# Minibinder design against a Bacillaceae STAS/SEC14 domain-containing protein

The target is a STAS/SEC14 domain-containing protein from Bacillaceae.

Target sequence: MFEVKVLDVSKKIMYIKWSGMVEPEEVREATNRITELLKGFPSSGFDVLVEMVDVTVMKQDTREELVKHQEWLKEAGMKRAAVVVEGAVAKMQLKRTAKQSNHSEEYHFNSYDEAFHFLKDEAKVHI

Starting binder sequence: VSRRRTRAERAAIRRAIDPDLRRMNIEDLVDFLLEDAEDFDGDDLENAILIASQLLKFGRRGIVRLTPRNRADAQRLLRYFRRRYPPWYARAAQ

A model of the two together, with the target as the first chain:
Amino acid sequence: MFEVKVLDVSKKIMYIKWSGMVEPEEVREATNRITELLKGFPSSGFDVLVEMVDVTVMKQDTREELVKHQEWLKEAGMKRAAVVVEGAVAKMQLKRTAKQSNHSEEYHFNSYDEAFHFLKDEAKVHI
Amino acid sequence: VSRRRTRAERAAIRRAIDPDLRRMNIEDLVDFLLEDAEDFDGDDLENAILIASQLLKFGRRGIVRLTPRNRADAQRLLRYFRRRYPPWYARAAQ
């Protein structure tokens, strides 16, 4: 399952939540929803806060769609991804997806508040 | 990119792996490791080793249920990954 929204218009923060089993079609739909939301933004350049909640091991076709999703986000102007994620397997899947999409500005956090403060405080390094 | 991990760091990673092994679909986890086996490097290769090792340990202890196929695949993955380890890590991690 997924949720997509604008988290903060003035700071240009998009929000994505992945939960449970994620199907390839859901990744494509999430991309389409972000595309529509970005039409309301007058400029390029945005950050993304991502939450991973009880996400299962993703199947290969889902991971392939996630790589395309991240490639598209980069082309659309994504700068940083602040990811709220726990668990070694989930982190490992995300790292491989980021590597395959050449996304180097992905930062992992254990809590929403840490991720959100990181995006608000542009100069801070993740601890 | 690959840095020699301490015993404490490896133990912390095992503790992070254990909840995943209790809740995840084991067949899907093994398939993930098999599908990407040739592409793991650095820390990801070490994490893959730790995951496969913990999976087999949990199977022996009855914490998770391994089919004969899941067990055989996990054992094959461990042998494969260990051959790819940097020599310095293999001595320290074993």
């Amino acid at each position: 399952m997924f949720e997509v929204k604008v988290l903060d218009v003035s700071k240009k923060i998009m929000y994505i939540k992945w939960s449970g089993m994620v199907e390839p079609e859901e990744v494509r739909e999430a991309t389409n929803r972000i595309t529509e939301l970005l039409k309301g933004f007058p400029s390029s350049g945005f950050d993304v806060l991502v939450e991973m909640v009880d996400v299962t091991v993703m199947k290969q076709d889902t991971r392939e769609e996630l790589v395309k999703h991240q490639e598209w986000l980069k082309e659309a102007g994504m700068k940083r991804a602040a990811v709220v994620v726990e668990g070694a397997v989930a982190k490992m899947q995300l790292k491989r997806t980021a590597k395959q999409s050449n996304h180097s500005e992905e930062y992992h956090f254990n809590s929403y508040d840490e991720a959100f403060h990181f995006l608000k405080d542009e100069a801070k390094v993740h601890i | 990119v690959s840095r020699r991990r301490t015993r404490a760091e490896r133990a912390a990673i095992r503790r992070a792996i254990d909840p995943d092994l209790r809740r995840m679909n084991i067949e899907d986890l093994v398939d993930f490791l098999l599908e990407d086996a040739e592409d793991f490097d650095g820390d990801d290769l070490e994490n893959a080793i730790l995951i496969a090792s913990q999976l087999l340990k949990f199977g022996r202890r009855g914490i998770v249920r391994l089919t004969p196929r899941n067990r055989a695949d996990a054992q094959r993955l461990l042998r494969y990954f260990r051959r790819r380890y940097p020599p310095w890590y293999a001595r320290a991690a074993q």

All structures here are computed models, and the binding outcomes are predictions drawn from them, not measurements.

## The target backbone at Ala88 and Val89

Step 1 makes the mutation D20W in helix 1 of the binder, and it is predicted to be harmful. In the starting design, binder Asp20 rests against target Gly87 and Val89 and hydrogen bonds to the backbone of Ala88 and Val89. A carboxylate can accept hydrogen bonds from backbone NH groups, which the bulky indole of tryptophan cannot reproduce. That loss is a likely cause, although the variant cannot be placed reliably on the target. The starting design remains the parent sequence, the best so far and the base for the next step.

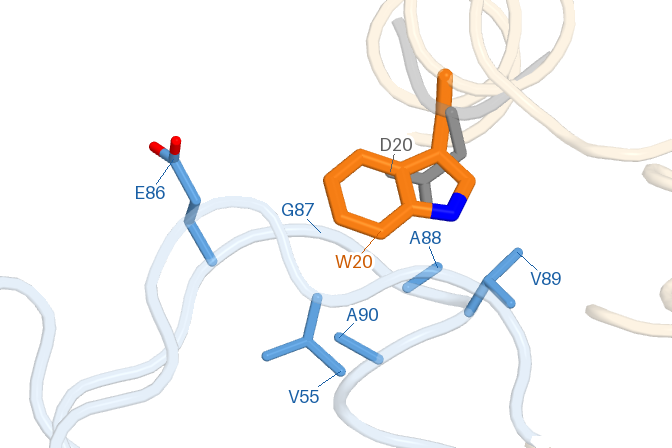
D20W near target Gly87, Ala88 and Val89, with the old side chain in gray, the new one in orange and target residues in blue. These views use one predicted model apiece and draw its polar contacts as dashes; a bond that most other predictions lack is treated as absent in the text.

Step 2 tries D20L, which is also predicted to be harmful and is dropped. Again the model gives no dependable pose. Leucine is much closer to aspartate in size, so the missing hydrogen bonds explain both results better than bulk does.

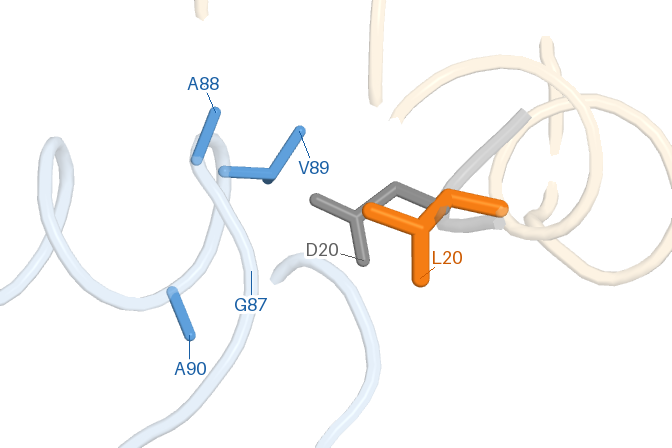
D20L beside target Gly87, Ala88, Val89 and Ala90.

## The central surface around target Val57 and Val89

In step 3, F32Y in helix 2 is predicted to be helpful. Binder Phe32 lies against target Val57, Arg63, Met92, Gln93 and Arg96, while Tyr32 keeps Val57, Arg63 and Gln93 and exchanges the others for Val89. Elsewhere, binder Arg23 reaches target Thr56 and binder Asp44 forms a salt bridge with target Arg96, though binder Asp20, Met24 and Leu29 lose some packing. A ring with a hydroxyl may suit this partly polar surface, or the gain may come from the wider rearrangement. F32Y enters the parent sequence.

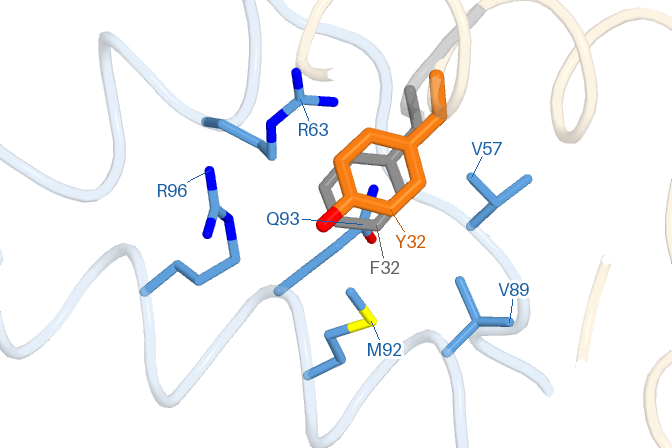
F32Y among target Val57, Arg63, Val89, Met92, Gln93 and Arg96.

Step 4 combines D20I with A48F, a pair predicted to be very harmful. Isoleucine cannot make the hydrogen bonds that binder Asp20 offers the target backbone. Binder Ala48, in helix 3, only grazes target Met92, and there may be too little room there for phenylalanine. The variant has no trustworthy pose, and the two effects cannot be separated. Neither mutation is kept.

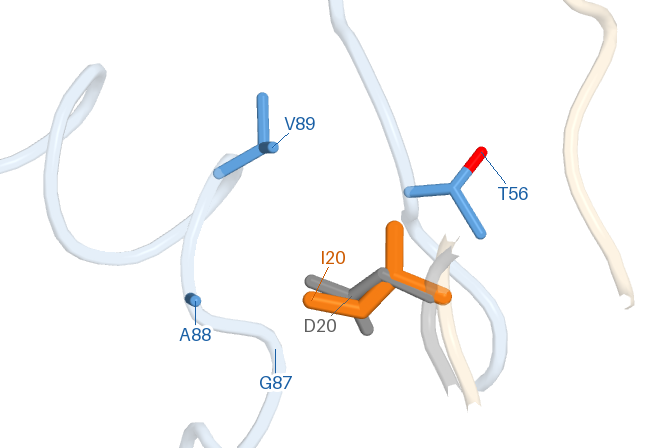
D20I, overlaid on the pose of the parent sequence, with target Thr56, Gly87, Ala88 and Val89.

M24I and Y32E, made together in step 5, are predicted to be strongly harmful. In the parent sequence, the loop residue Met24 contacts target Thr56 and Val89, and Tyr32 spans target Val57, Arg63, Val89 and Gln93. The new contacts are unknown because the placement is uncertain. Glutamate could in principle pair with target Arg63, but it removes a broad ring and may bury a charge beside the valines. This step alone cannot assign the cause, and the parent sequence stands.

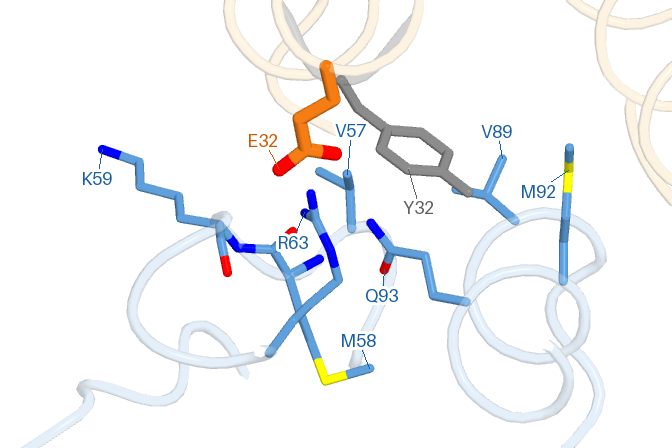
Y32E, superimposed on the pose of the parent sequence, near target Val57, Arg63, Val89 and Gln93.

## The target helix at Met92, Arg96 and Lys99

Step 6 introduces F40L in the loop after helix 2, and the prediction is that it is very harmful. Binder Phe40 covers both target Met92 and Arg96, whereas Leu40 reaches only Arg96. Other contacts appear, including binder Ile17 against target Met92, but binder Arg23 leaves target Thr56 and binder Leu29 leaves target Val89. The flat ring probably fits the long methionine and arginine side chains better than leucine does. Phe40 stays.

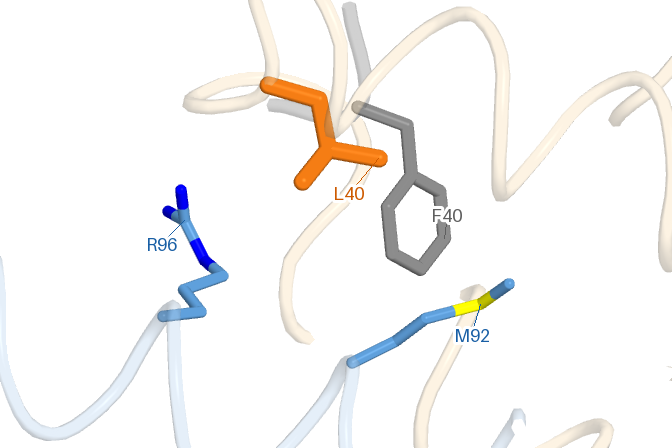
F40L next to target Met92 and Arg96.

Step 7, D44E in helix 3, is predicted to be harmless, leaving the design about level. Binder Asp44 touches target Met92 and Arg96 and forms a salt bridge with the latter. The longer Glu44 pairs with both Arg96 and Lys99 of the target. However, it gives up target Met92, as does binder Phe40, while binder Ile17 picks that contact up. The gains and losses may cancel, and the parent sequence keeps Asp44.

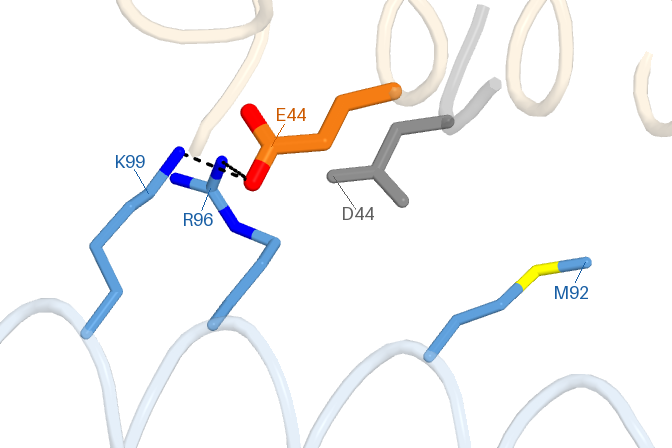
D44E with target Met92, Arg96 and Lys99.

## The binder loop beside target Thr56

Step 8 makes M24I by itself, and it is predicted to be helpful. Binder Ile24 meets target Thr56 and Val89 just as Met24 does, and binder Arg23 loses its contact with Thr56, so the contacts do not explain the gain. A less flexible, branched side chain may steady the loop. M24I is carried forward. Because step 5 starts from the same parent sequence, this result points to Y32E as the damaging mutation there.

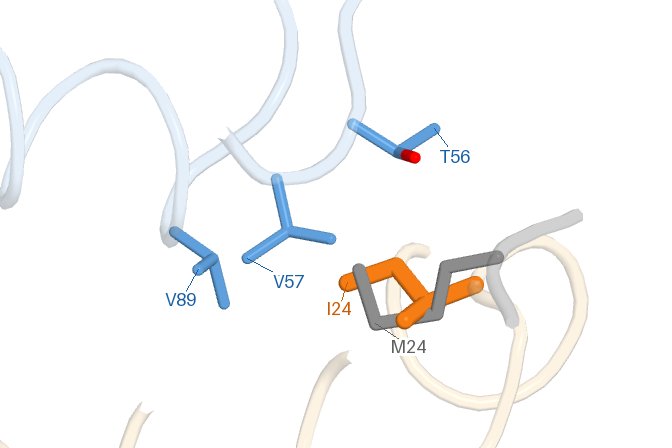
M24I against target Thr56, Val57 and Val89.

## The acidic residues facing target Arg63 and Arg96

In step 9, E35D and D36L in helix 2 are together predicted to be harmful. Binder Glu35 simply rests on target Gln60, while Asp35 adds a hydrogen bond to it and salt bridges to target Arg63 and Arg96. Binder Leu36 still touches Arg96 but cannot keep the salt bridges that Asp36 makes to those same arginines. Binder Leu29 also loses target Val89, and binder Phe40 loses target Arg96. The new polar contacts apparently do not make up for these losses, and both mutations are dropped.

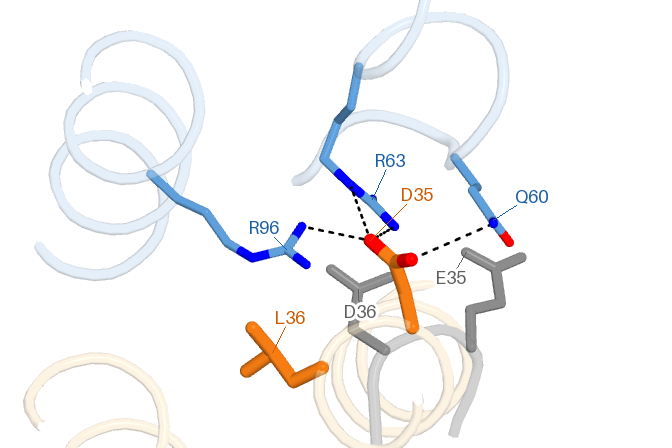
E35D and D36L facing target Gln60, Arg63 and Arg96.

## The flanks of the target helix carrying Val89 and Met92

Step 10 pairs I13L in helix 1 with I51V in helix 3, and the result is predicted to be harmful. Binder Ile13 brushes target Met92, while Leu13 has no lasting contact. Binder position 51 only skims target Val89 and Met92 with either side chain. Such small contact changes say little about the cause, which may lie in how the binder's own helices pack. The parent sequence is unchanged.

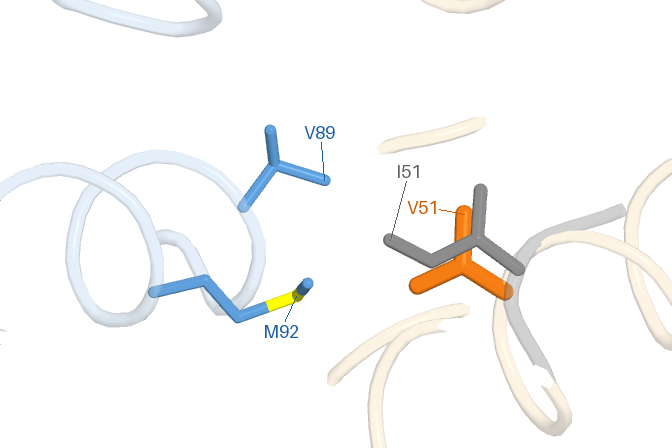
I51V near target Val89 and Met92.

For step 11, I24Y with I51L, the predicted effect is harmful. Binder Tyr24 adds target Val57 to the Thr56 and Val89 contacts of Ile24, and binder Leu51 sits more firmly on Val89 than Ile51 does. New salt bridges form as well, but binder Asp20 loses packing against target Ala88, and binder Phe40 and Asp44 lose it against target Arg96. The new side chains may nudge the binder out of a better fit. Neither is retained.

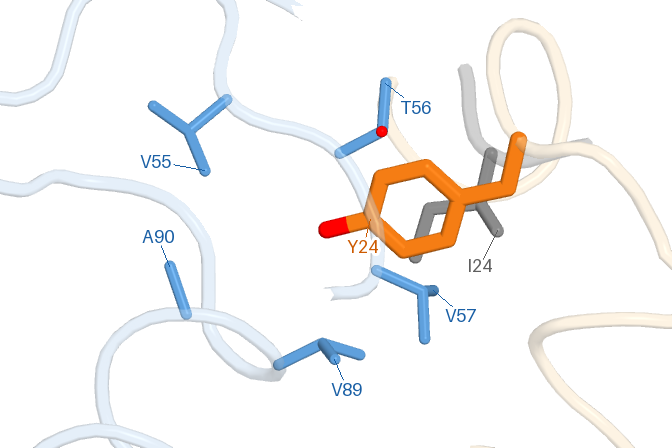
I24Y beside target Thr56, Val57 and Val89.

Step 12 brings in P19R and D44E, a combination predicted to be helpful. Neither proline nor arginine at binder position 19, in helix 1, holds a contact with the target. Binder Glu44 keeps the salt bridge to target Arg96 but lacks the packing on Arg96 and the bridge to Lys99 that Asp44 has in this parent sequence. Binder Asp39 gains a backbone hydrogen bond with target Arg96, binder Ile51 settles on target Met92, and binder Phe40 leaves Arg96.

D44E alone is neutral in step 7, which suggests a contribution from P19R, perhaps through the conformation of helix 1. The parent sequence differs between the two steps, however, so the credit stays with the pair. Both are carried forward.

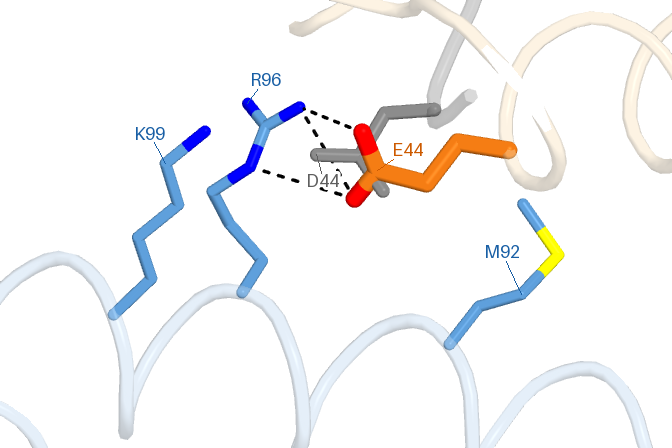
D44E alongside target Met92, Arg96 and Lys99.

D20Y and I51L, in step 13, are predicted to be severely harmful. Binder Tyr20 hydrogen bonds to the backbone of target Thr56, in place of the bonds from Asp20 to Ala88 and Val89. Binder Leu51 contacts target Val89 where Ile51 contacts Met92. Binder Ile24 and Leu29 both come away from Val89, and binder Glu35 from target Gln60. I51L may share the blame, but the result agrees with the other replacements of Asp20, and a hydrogen bond elsewhere seems to be no substitute. Both mutations are discarded.

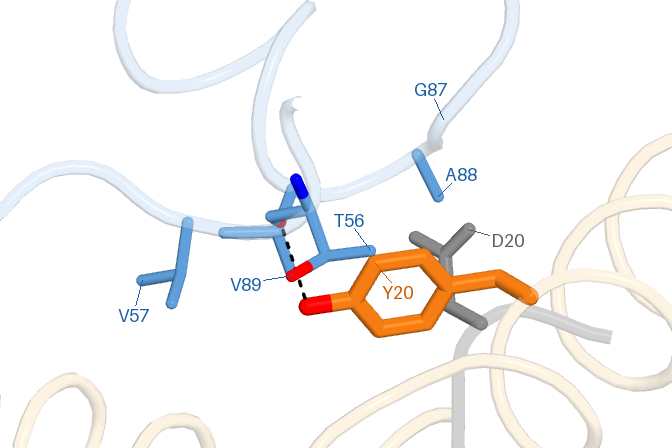
D20Y among target Thr56, Val57, Gly87, Ala88 and Val89.

## The patch at target Met21, Val57 and Lys59

Step 14 makes D28L and D39E in helix 2, which are predicted to be harmless, with no clear change either way. Binder Asp28 touches only target Lys59, while Leu28 also reaches the nonpolar Met21 and Val57. Binder Glu39 keeps the backbone hydrogen bond that Asp39 makes with target Arg96. The added packing may be offset by binder Tyr32 losing target Val57 and binder Ile51 losing target Met92. The parent sequence stays as it is.

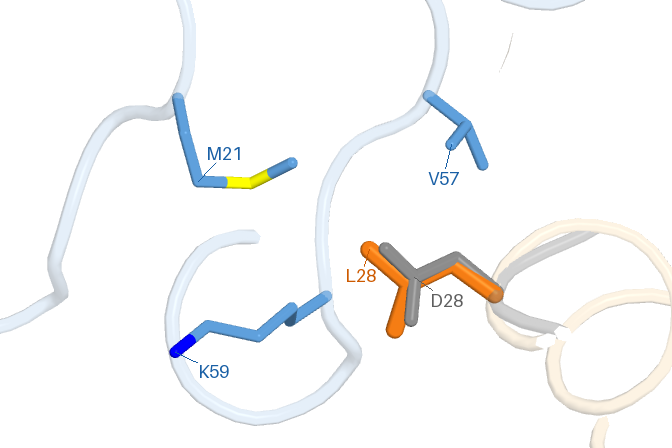
D28L with target Met21, Val57 and Lys59.

In step 15, D28I together with Y32F is predicted to be helpful. Like leucine, binder Ile28 extends the contact from target Lys59 to Met21 and Val57. The restored binder Phe32 gives up target Val57 and gains Arg96, while keeping Arg63, Val89, Met92 and Gln93. Binder Asp36 and Phe40 also gain packing on Arg96, although some contacts go, including the salt bridge from binder Glu35 to target Arg63.

Tyrosine is favored in step 3, so the better ring may depend on its neighbors: with binder Ile28 covering target Val57, phenylalanine may be free to lean toward Arg96. Neither mutation is tested alone, and both join the parent sequence.

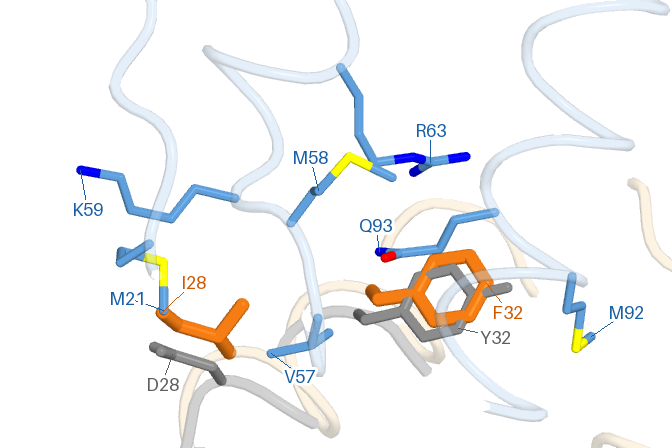
Y32F and D28I near target Met21, Val57, Lys59, Arg63, Met92 and Gln93.

Step 16 tests I28E with D36Q, and the pair is predicted to be harmful. Binder Glu28 keeps target Val57 and Lys59 but loses Met21. Binder Gln36 offers a hydrogen bond to target Arg96 in place of the salt bridges from Asp36 to Arg63 and Arg96. Binder Glu35 pairs with Arg63 again, while binder Phe32 loses target Val89. Reduced nonpolar packing and the missing charge at position 36 could each contribute. Neither mutation is kept.

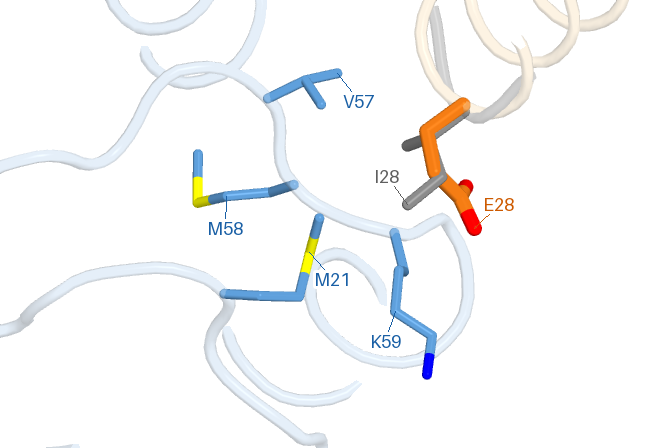
I28E beside target Met21, Val57, Met58 and Lys59.

## The whole interface

The best design carries P19R, M24I, D28I and D44E, with position 32 back at phenylalanine. It is predicted to be far better than the starting design, and its interface is modeled with confidence.

Final binder sequence: VSRRRTRAERAAIRRAIDRDLRRINIEILVDFLLEDAEDFDGDELENAILIASQLLKFGRRGIVRLTPRNRADAQRLLRYFRRRYPPWYARAAQ

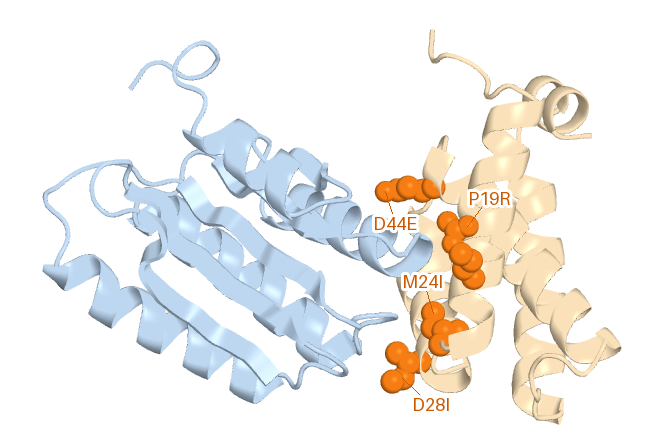
The whole final complex, with the target in pale blue, the binder in pale orange and the side chains that differ from the start as orange spheres.

The predictions favor a binder with a nonpolar center and well-placed acidic side chains around it. Binder position 20 calls for aspartate, which hydrogen bonds to the backbone of target Ala88 and Val89. Position 32 calls for an aromatic ring among target Arg63, Val89 and Gln93, and position 40 for phenylalanine across target Met92 and Arg96. Isoleucine suits binder position 24, against target Thr56, Val57 and Val89. Alongside Phe32, it also suits position 28, against target Met21, Val57 and Lys59. Binder Asp36 and an acidic residue at position 44 complement the positive charges of target Arg63, Arg96 and Lys99.

The predictions argue most clearly against a hydrophobic or aromatic residue at binder position 20, glutamate at 32 and leucine at 40. Removing the charge at 36, placing tyrosine at 24 and replacing Ile51 also look unfavorable, though each is seen only with a second mutation. New contacts are not in themselves a predicted gain, especially when they displace those that carry the interface.